# A nanobody against a DUF3783 protein, mutation by mutation

A methionine on a target helix lay against three aromatic side chains of the starting nanobody. It belonged to a DUF3783 domain-containing protein from Phascolarctobacterium, at a site that also included a strand and several basic residues. All structures, and all gains, losses and ties described here, were computed rather than measured.

Target: MQKIILAYNFTPERLQALKLICMMLRTQLRAVTREELLQPVGYLAGLPEVASVSEAYSGDEGQEEMLLMCGFSRQDLDRLLAAIKKGKLRQVALKAMLTPTNCTWSGLQLLQELSQEHAYMHGKNAGK

Starting nanobody: EVQLVESGGGLVQPGGSLRLSCAASGFTFSVQIFGWFRQAPGQEREFVALIDLDDDNRDYEDSAKGRFTISRDNAKNTVYLQMNSLKPEDTGVYFCAAEAQIDDGNVFDFYWGQGTQVTVSS

The predicted pose of the binder on its target:
């Protein structure tokens, strides 16, 4: 599959910084809209076997920045993370790879899952 | 067929000037963003400058500010990089890049020229 990044909830300024990274890494970029949060991430990534949904998202949940790396090797991921740290973005808290398991999840579901996992890991580490 | 054709590279002495050009053709949509990047031997490709179509916004790498000027001629679909006060550190292959917006403007793909050599020899 074509390498592509799905970007959720980026401001225009941070999206521009991500575009520069994608230019340098020769990776396609999709800026996912709020209305598309119910779409399966595999559909947005261009997997032909994953169907779209007709309902548009109109809620206010799932506001955090998220990157979903589609078609990335581990080496591709390492290059992206280094570029984020080196450049103006510095970090993006929620990041995931597209997998056979999550490809049918909506972006909203993935945002919620990653946000819960991120909060648990930081709370657990802080209690130590 | 999308093409970016760069020209204007060459050998110059320190303190000299060069003007790079990049002509874009074959795009289905108007080119929204042009950029210039450079790559020195043994180094990663680095950002130099970009220019937006609609707002004429320009951005530069810190080392280029005050010395380099990006501009575009929309009638010719061409971007330029005026490089003044050149230093040996500016030596490298300079690449033109263009953003294509696919679909309804939510998907971005990026195209590159072949590069043009700039050598600033002391």
């Amino acid at each position: 599959m074509q390498k592509i990044i799905l970007a959720y909830n980026f401001t225009p300024e941070r999206l521009q910084a991500l575009k520069l990274i994608c230019m340098m890494l020769r990776t396609q970029l999709r800026a996912v809209t709020r209305e598309e949060l119910l779409q399966p991430v595999g559909y947005l990534a261009g997997l032909p076997e994953v169907a779209s949904v007709s309902e548009a998202y109109s809620g206010d949940e799932g506001q955090e920045e998220m990157l979903l790396m589609c078609g990335f090797s581990r080496q591709d991921l390492d290059r992206l993370l280094a570029a984020i740290k080196k450049g103006k973005l510095r970090q993006v808290a929620l990041k995931a790879m597209l997998t056979p398991t999550n490809c049918t999840w909506s972006g909203l579901q993935l945002l919620q899952e990653l946000s819960q996992e991120h909060a648990y890991m930081h709370g657990k580490n802080a209690g130590k | 067929e999308v093409q970016l054709v760069e020209s204007g590279g060459g050998l110059v002495q320190p303190g000299g000037s060069l003007r790079l050009s990049c002509a874009a053709s074959g795009f289905t949509f108007s080119v929204q963003i042009f950029g210039w990047f450079r790559q020195a031997p043994g180094q990663e490709r680095e950002f130099v400058a970009l220019i937006d179509l609609d707002d004429d916004n320009r951005d530069y790498e810190d080392s280029a500010k005050g010395r380099f000027t990006i501009s575009r001629d929309n009638a010719k679909n061409t971007v330029y990089l005026q490089m003044n006060s050149l230093k040996p550190e500016d030596t490298g292959v300079y690449f033109c890049a263009a953003e294509a917006q696919i679909d309804d403007g939510n998907v971005f793909d990026f195209y590159w020229g072949q590069g043009t050599q700039v050598t600033v020899s002391s």

Numbering is sequential along each chain, not an antibody scheme. The methionine was target M23, covered by binder F37, F110 and W112. Each candidate was made from the best design so far, called the parent, and compared with it.

## F108Y and D109E

In the binder's CDR3 loop, F108 lay against target K19 and L29, while D109 hydrogen-bonded to target Q28. Carrying F108Y and D109E, the binder was predicted to attach less firmly, and the parent stayed. The candidate could not be placed reliably on the target, so contacts offered no explanation.

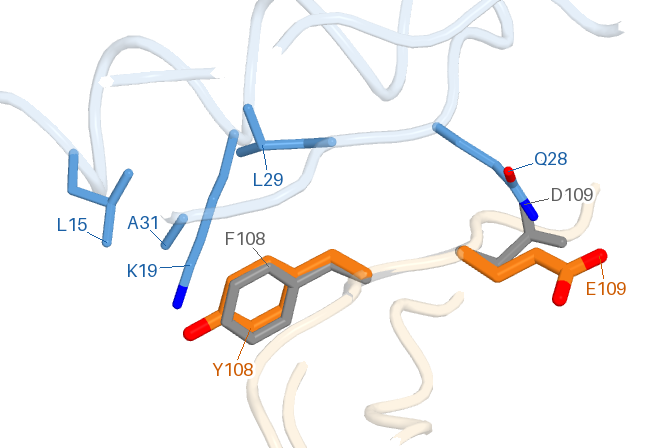
F108Y and D109E near target K19, Q28 and L29, with old side chains gray, new ones orange and target residues blue. Only one of the repeated predictions is pictured each time, with dashes for its possible hydrogen bonds; the text goes by what most predictions agree on, which may be fewer bonds.

## L50N and N106Q

Binder L50, in CDR2, grazed target Q16 and L20; N106, in CDR3, shared a backbone hydrogen bond with target A31. The L50N/N106Q form was expected to grip less tightly and was dropped. Its placement was uncertain, and neither mutation could be blamed alone.

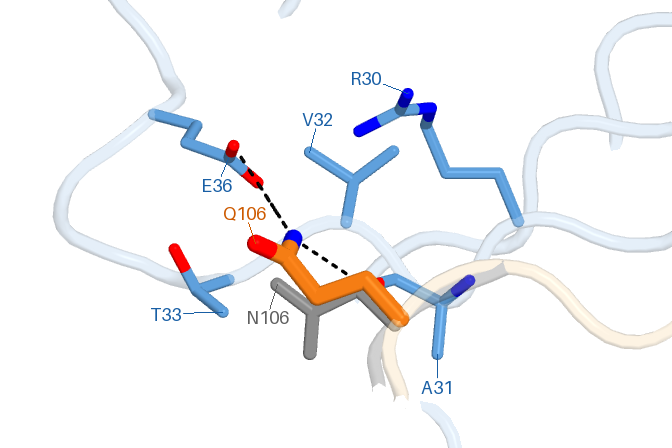
N106Q near target R30, A31 and T33.

## D52R and F110Y

Binder D52, in CDR2, had no stable target contact, whereas F110, in CDR3, rested on target K19, C22 and M23. Together, D52R and F110Y greatly increased predicted affinity, and both entered the parent.

R52 only brushed target Q16. Y110 kept C22 and M23 but exchanged K19 for T27, whose polar side chain may suit a hydroxyl-bearing ring. Binder I33 gained contact with target M23, and V107 with Q28, while D103 lost its salt bridge to target R30. The credit belonged to the pair.

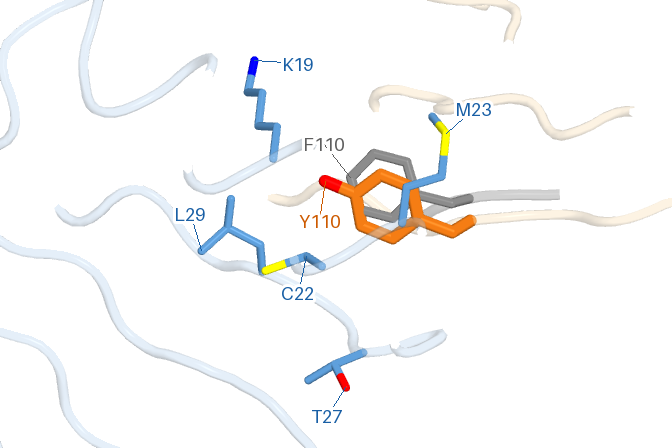
F110Y beside target C22, M23 and T27.

## N106S

Binder N106 was paired with target A31 through its backbone. With N106S, the binder was modelled as attaching less firmly, so asparagine stayed. Serine kept that bond and added one to target R30, which also regained its salt bridge with binder D103. These added contacts did not explain the loss.

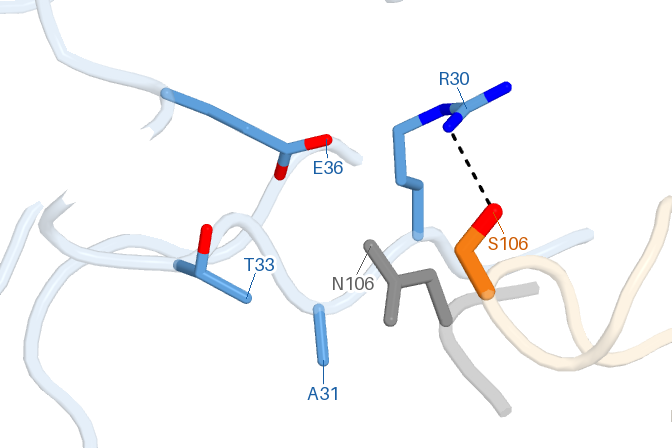
N106S beside target R30 and A31.

## A97V and V107L

In CDR3, A97 touched target M23, and V107 touched target Q28 and R30. The A97V/V107L form was predicted to grip about as tightly and was not retained. Both larger side chains kept their partners. The binder regained the D103 salt bridge, but F37 lost target L20 and W112 lost M23, so the changes may have cancelled.

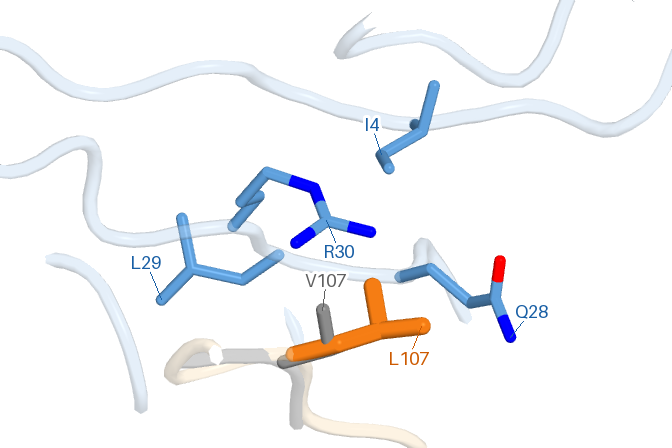
V107L near target I4, Q28 and R30.

## D103N and Y110R

Binder D103 skimmed target R30, while Y110 sat against target C22, M23 and T27. D103N with Y110R sharply decreased computed affinity, and both were discarded. No dependable binding geometry emerged. Replacing a ring with a flexible cation beside nonpolar side chains was a plausible cause, though D103N could have contributed.

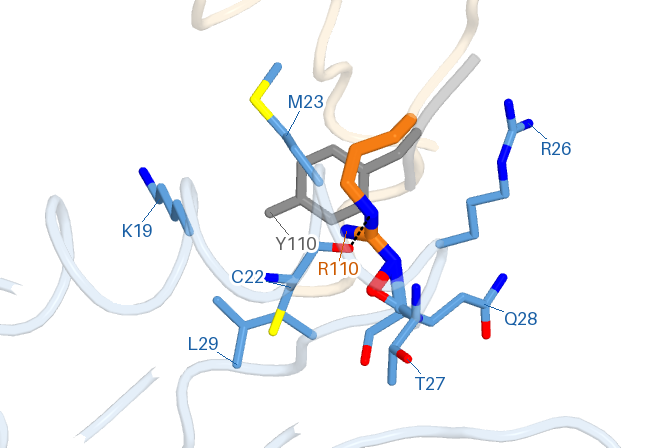
Y110R near target C22, M23, R26 and T27.

## G105R and F108Y

Binder G105, in CDR3, had no consistent partner; F108 touched target K19 and L29 and bonded to the L29 backbone. Carrying G105R and F108Y, the binder was predicted to attach more firmly and became the parent. Y108 preserved the old contacts, and R105 approached target R30. Like charges ordinarily repel, so the contacts left this gain unexplained.

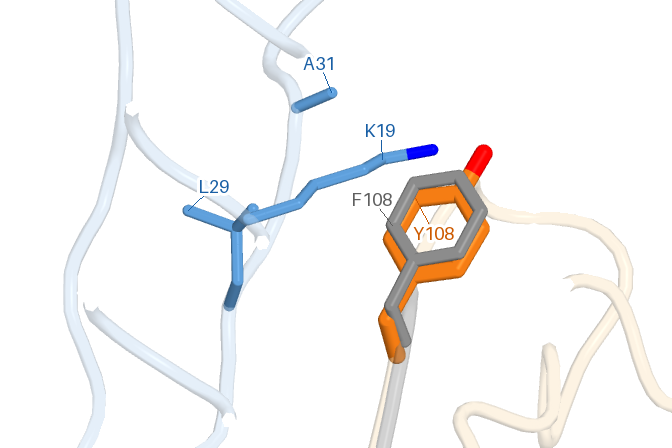
F108Y beside target K19, L29 and A31.

## V31D and D109E

Binder V31, in CDR1, made no lasting contact, while D109 touched and hydrogen-bonded to target Q28. The V31D/D109E form gripped far less tightly in the prediction and was rejected. D31 still had no stable partner, and the longer E109 kept both interactions with Q28, leaving no visible cause.

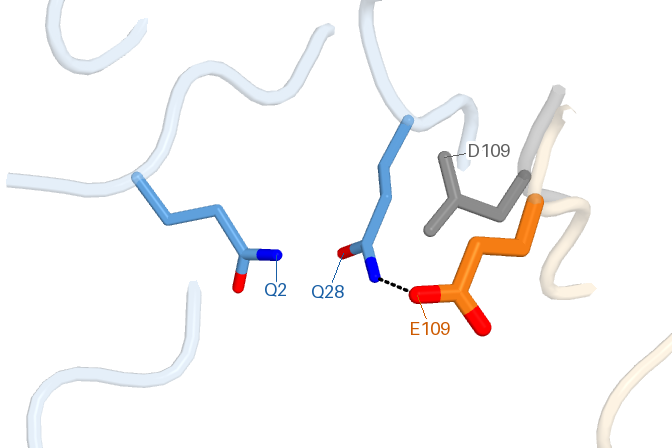
D109E near target Q2 and Q28.

## E99Q

Binder E99, in CDR3, lay against target K19 and formed a salt bridge with it. E99Q decreased predicted affinity, so glutamate stayed. Glutamine touched K19 and M23 and bonded to the K19 backbone, but the salt bridge vanished, and binder A97 and W112 lost M23. Since the two side chains are similar in size, charge probably mattered.

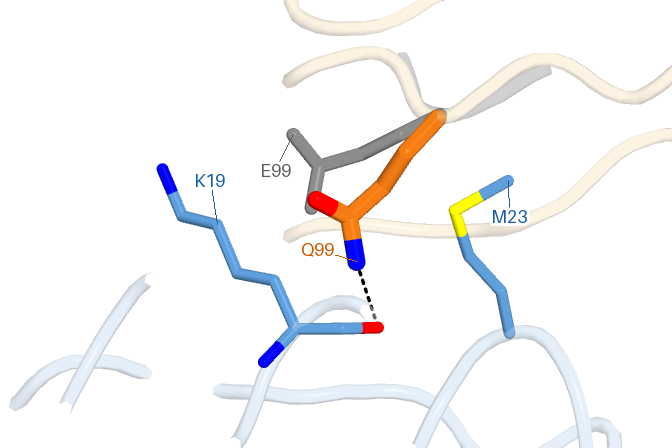
E99Q beside target K19 and M23.

## V31D

Binder V31, which lacked a stable partner, was next mutated alone. Carrying V31D, the binder was expected to attach with about equal firmness, and the parent stood. Aspartate made no stable contact either. This pointed to D109E in the earlier large loss, suggesting that side-chain length mattered beside target Q28.

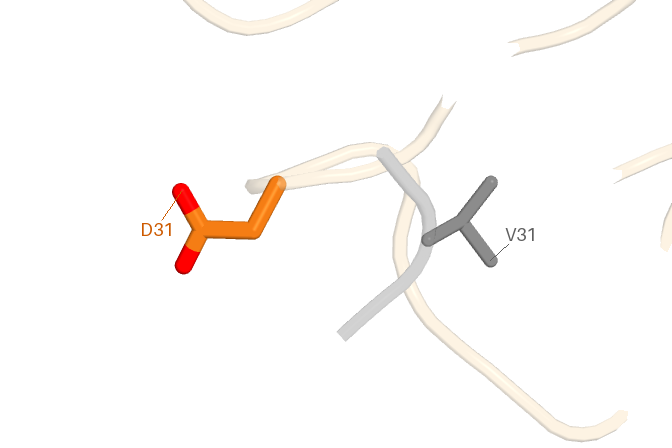
V31D, with the old binder laid onto the new pose and no target residue near enough to draw.

## A98Y and Y110K

In CDR3, A98 just reached target M23, and Y110 covered target C22, M23 and T27. The A98Y/Y110K form was predicted to grip far less tightly and was set aside. It had no reliable placement. Added bulk at 98, loss of the ring at 110, or both might have disturbed the fit around M23.

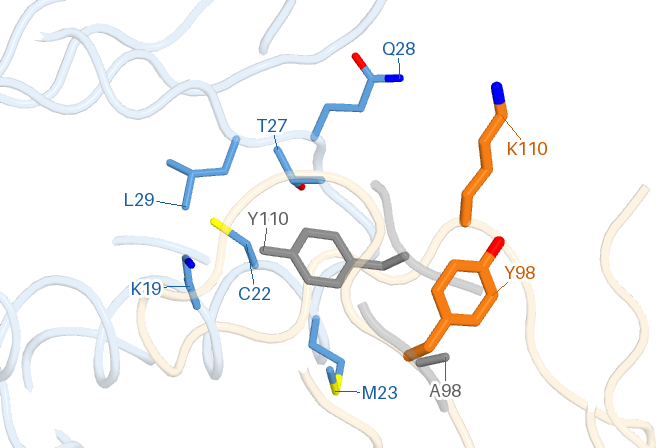
Y110K and A98Y laid onto the parent's pose, near target C22, M23 and T27.

## E99D and Y108D

Binder E99 and Y108 both touched target K19, with Y108 also against L29. E99D with Y108D greatly decreased modelled affinity, and neither was kept.

The shorter D99 left K19 for M23. D108 took over the salt bridge and kept its backbone bond to L29, but the ring's packing was gone, and binder A97 lost M23. A relocated salt bridge apparently could not replace an acid and a ring acting together.

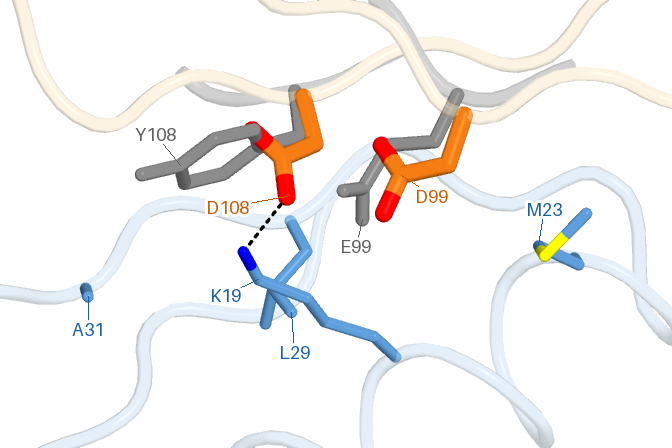
Y108D and E99D near target K19, M23 and L29.

## L50T and Y110F

Binder L50 lightly touched target L20, and Y110 met target C22, M23 and T27. With L50T and Y110F, the binder was predicted to attach much less firmly, leaving the parent in place. Its position was unresolved. The result fitted a role for the tyrosine hydroxyl, but both candidates with a polar residue at 50 had also fared worse.

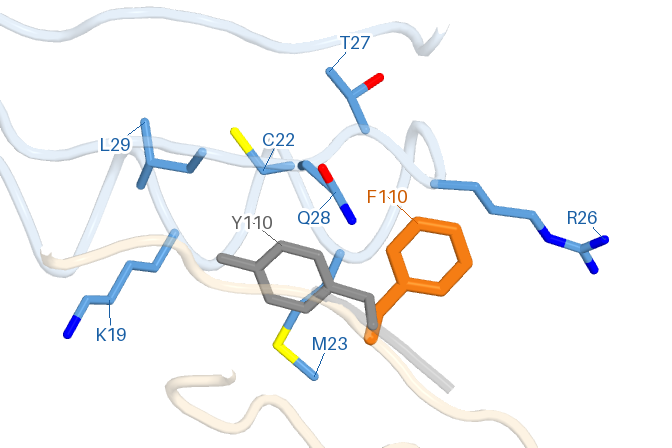
Y110F near target C22, M23 and T27.

## V107T

Binder V107 rested against target R30. The V107T form was predicted to grip far more tightly and became the parent.

Threonine only grazed target I4, Q28, L29 and R30, while binder R105 gained a backbone hydrogen bond with R30. Threonine keeps valine's strand-friendly branching but swaps a methyl for a hydroxyl, which may have suited these largely polar surroundings and let the loop settle.

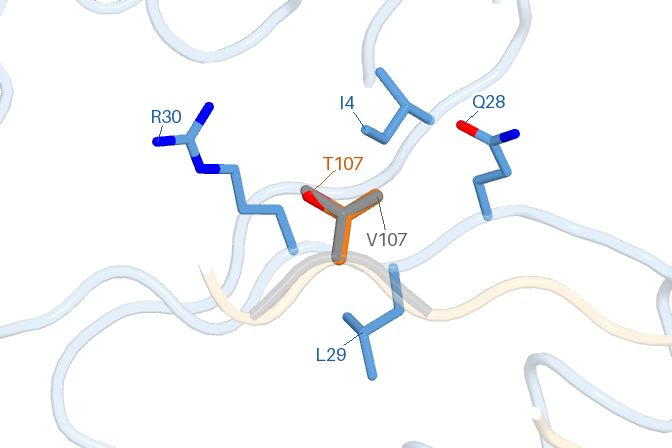
V107T near target I4, Q28, L29 and R30.

## N106G

Binder N106 now leaned on target A31 as well as bonding to its backbone. N106G decreased computed affinity and was dropped. Glycine lost the bond and made only faint contact with target L29, R30 and A31. Its flexibility probably loosened the pairing with the strand.

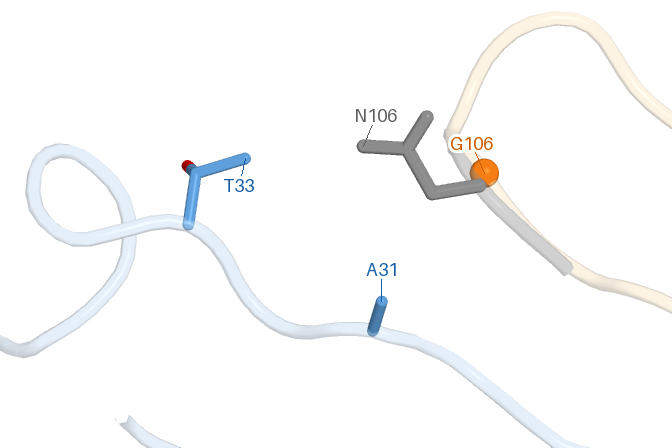
N106G near target A31 and T33.

## D59N

Binder D59, in CDR2, formed a salt bridge with target K88. Carrying D59N, the binder was expected to attach about as firmly, and the parent remained. Asparagine had no lasting contact, suggesting that this bridge to a target loop contributed little, perhaps because water competed for the charges.

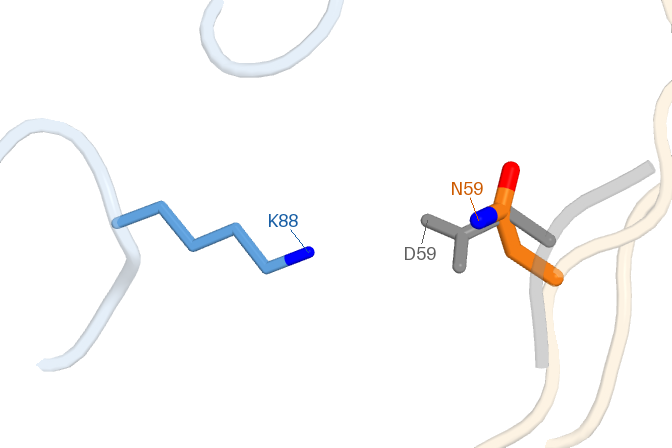
D59N near target K88.

## N106D and Y110L

Binder N106 held target A31, and Y110 lay on target C22, M23 and T27. The N106D/Y110L form had a much weaker predicted grip and was discarded. No trustworthy complex resulted. Leucine may have been a poor substitute for a flat ring, but single mutations at 106 had been costly too.

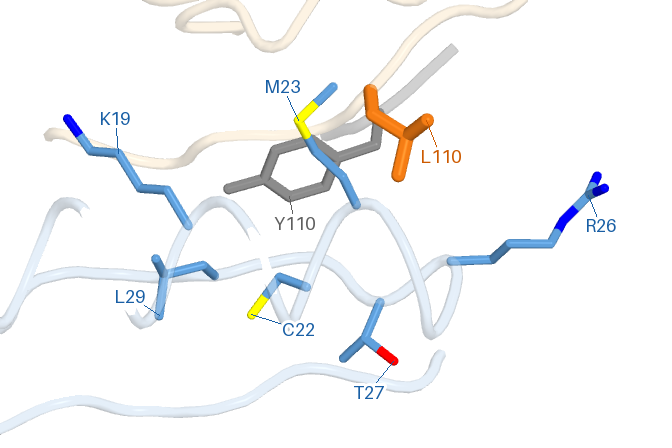
Y110L near target C22, M23 and T27.

## Y108F

Binder Y108 touched target K19 and bonded to the L29 backbone. Y108F left predicted affinity essentially unaltered, and tyrosine stayed. Phenylalanine kept both contacts, so the hydroxyl seemed dispensable. This hinted that G105R had driven the earlier paired gain, although the parent had since acquired T107.

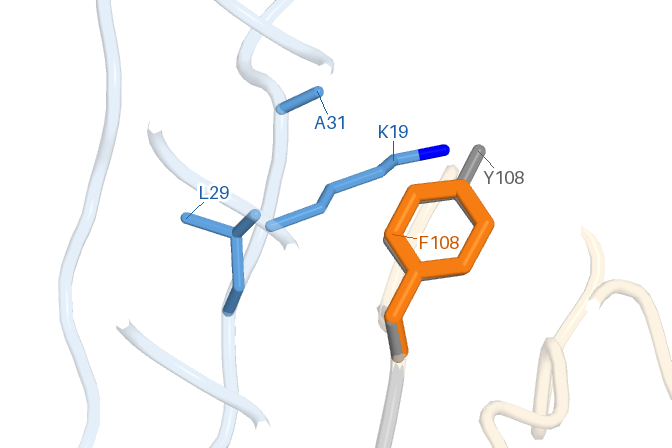
Y108F beside target K19, L29 and A31.

## The resulting design and the target's preferences

The best design carried D52R, G105R, V107T, F108Y and F110Y, and was predicted to bind far better than the start.

Final nanobody: EVQLVESGGGLVQPGGSLRLSCAASGFTFSVQIFGWFRQAPGQEREFVALIRLDDDNRDYEDSAKGRFTISRDNAKNTVYLQMNSLKPEDTGVYFCAAEAQIDDRNTYDYYWGQGTQVTVSS

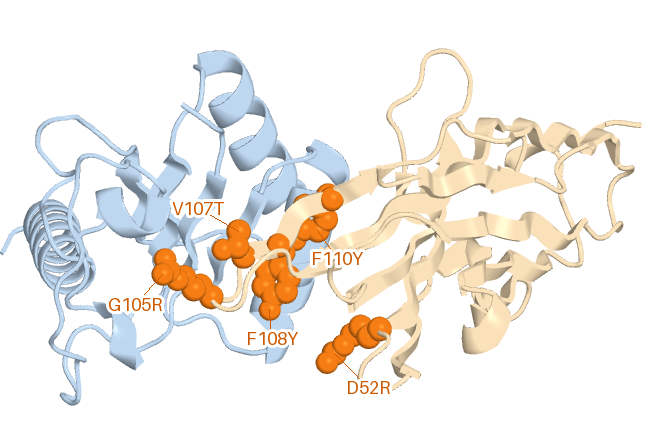
The whole final complex, with the target pale blue, the binder pale orange and side chains that differ from the start as orange spheres.

The predictions favored a nonpolar cover over target L20, M23 and M24, supplied by binder I33, A97 and Y110 and framework F37, F47 and W112. Tyrosine was the best-supported choice at 110: every replacement fared far worse, though each came with a second mutation. Target K19 was best served by glutamate at binder position 99 and either phenylalanine or tyrosine at 108.

Along the target strand, the predictions favored backbone bonds from binder 106 and 108 to A31 and L29, with asparagine at 106, threonine at 107 and aspartate at 109. Binder R105 was accommodated despite its charge, ending with hydrogen bonds to target R30 and Y43.

They disfavored neutralizing binder E99, shrinking N106, and probably lengthening D109 or removing the ring at 108 or 110. Polar residues at 50 remained suspect, whereas adding a charge at binder position 31 or removing one at 59 made little predicted difference.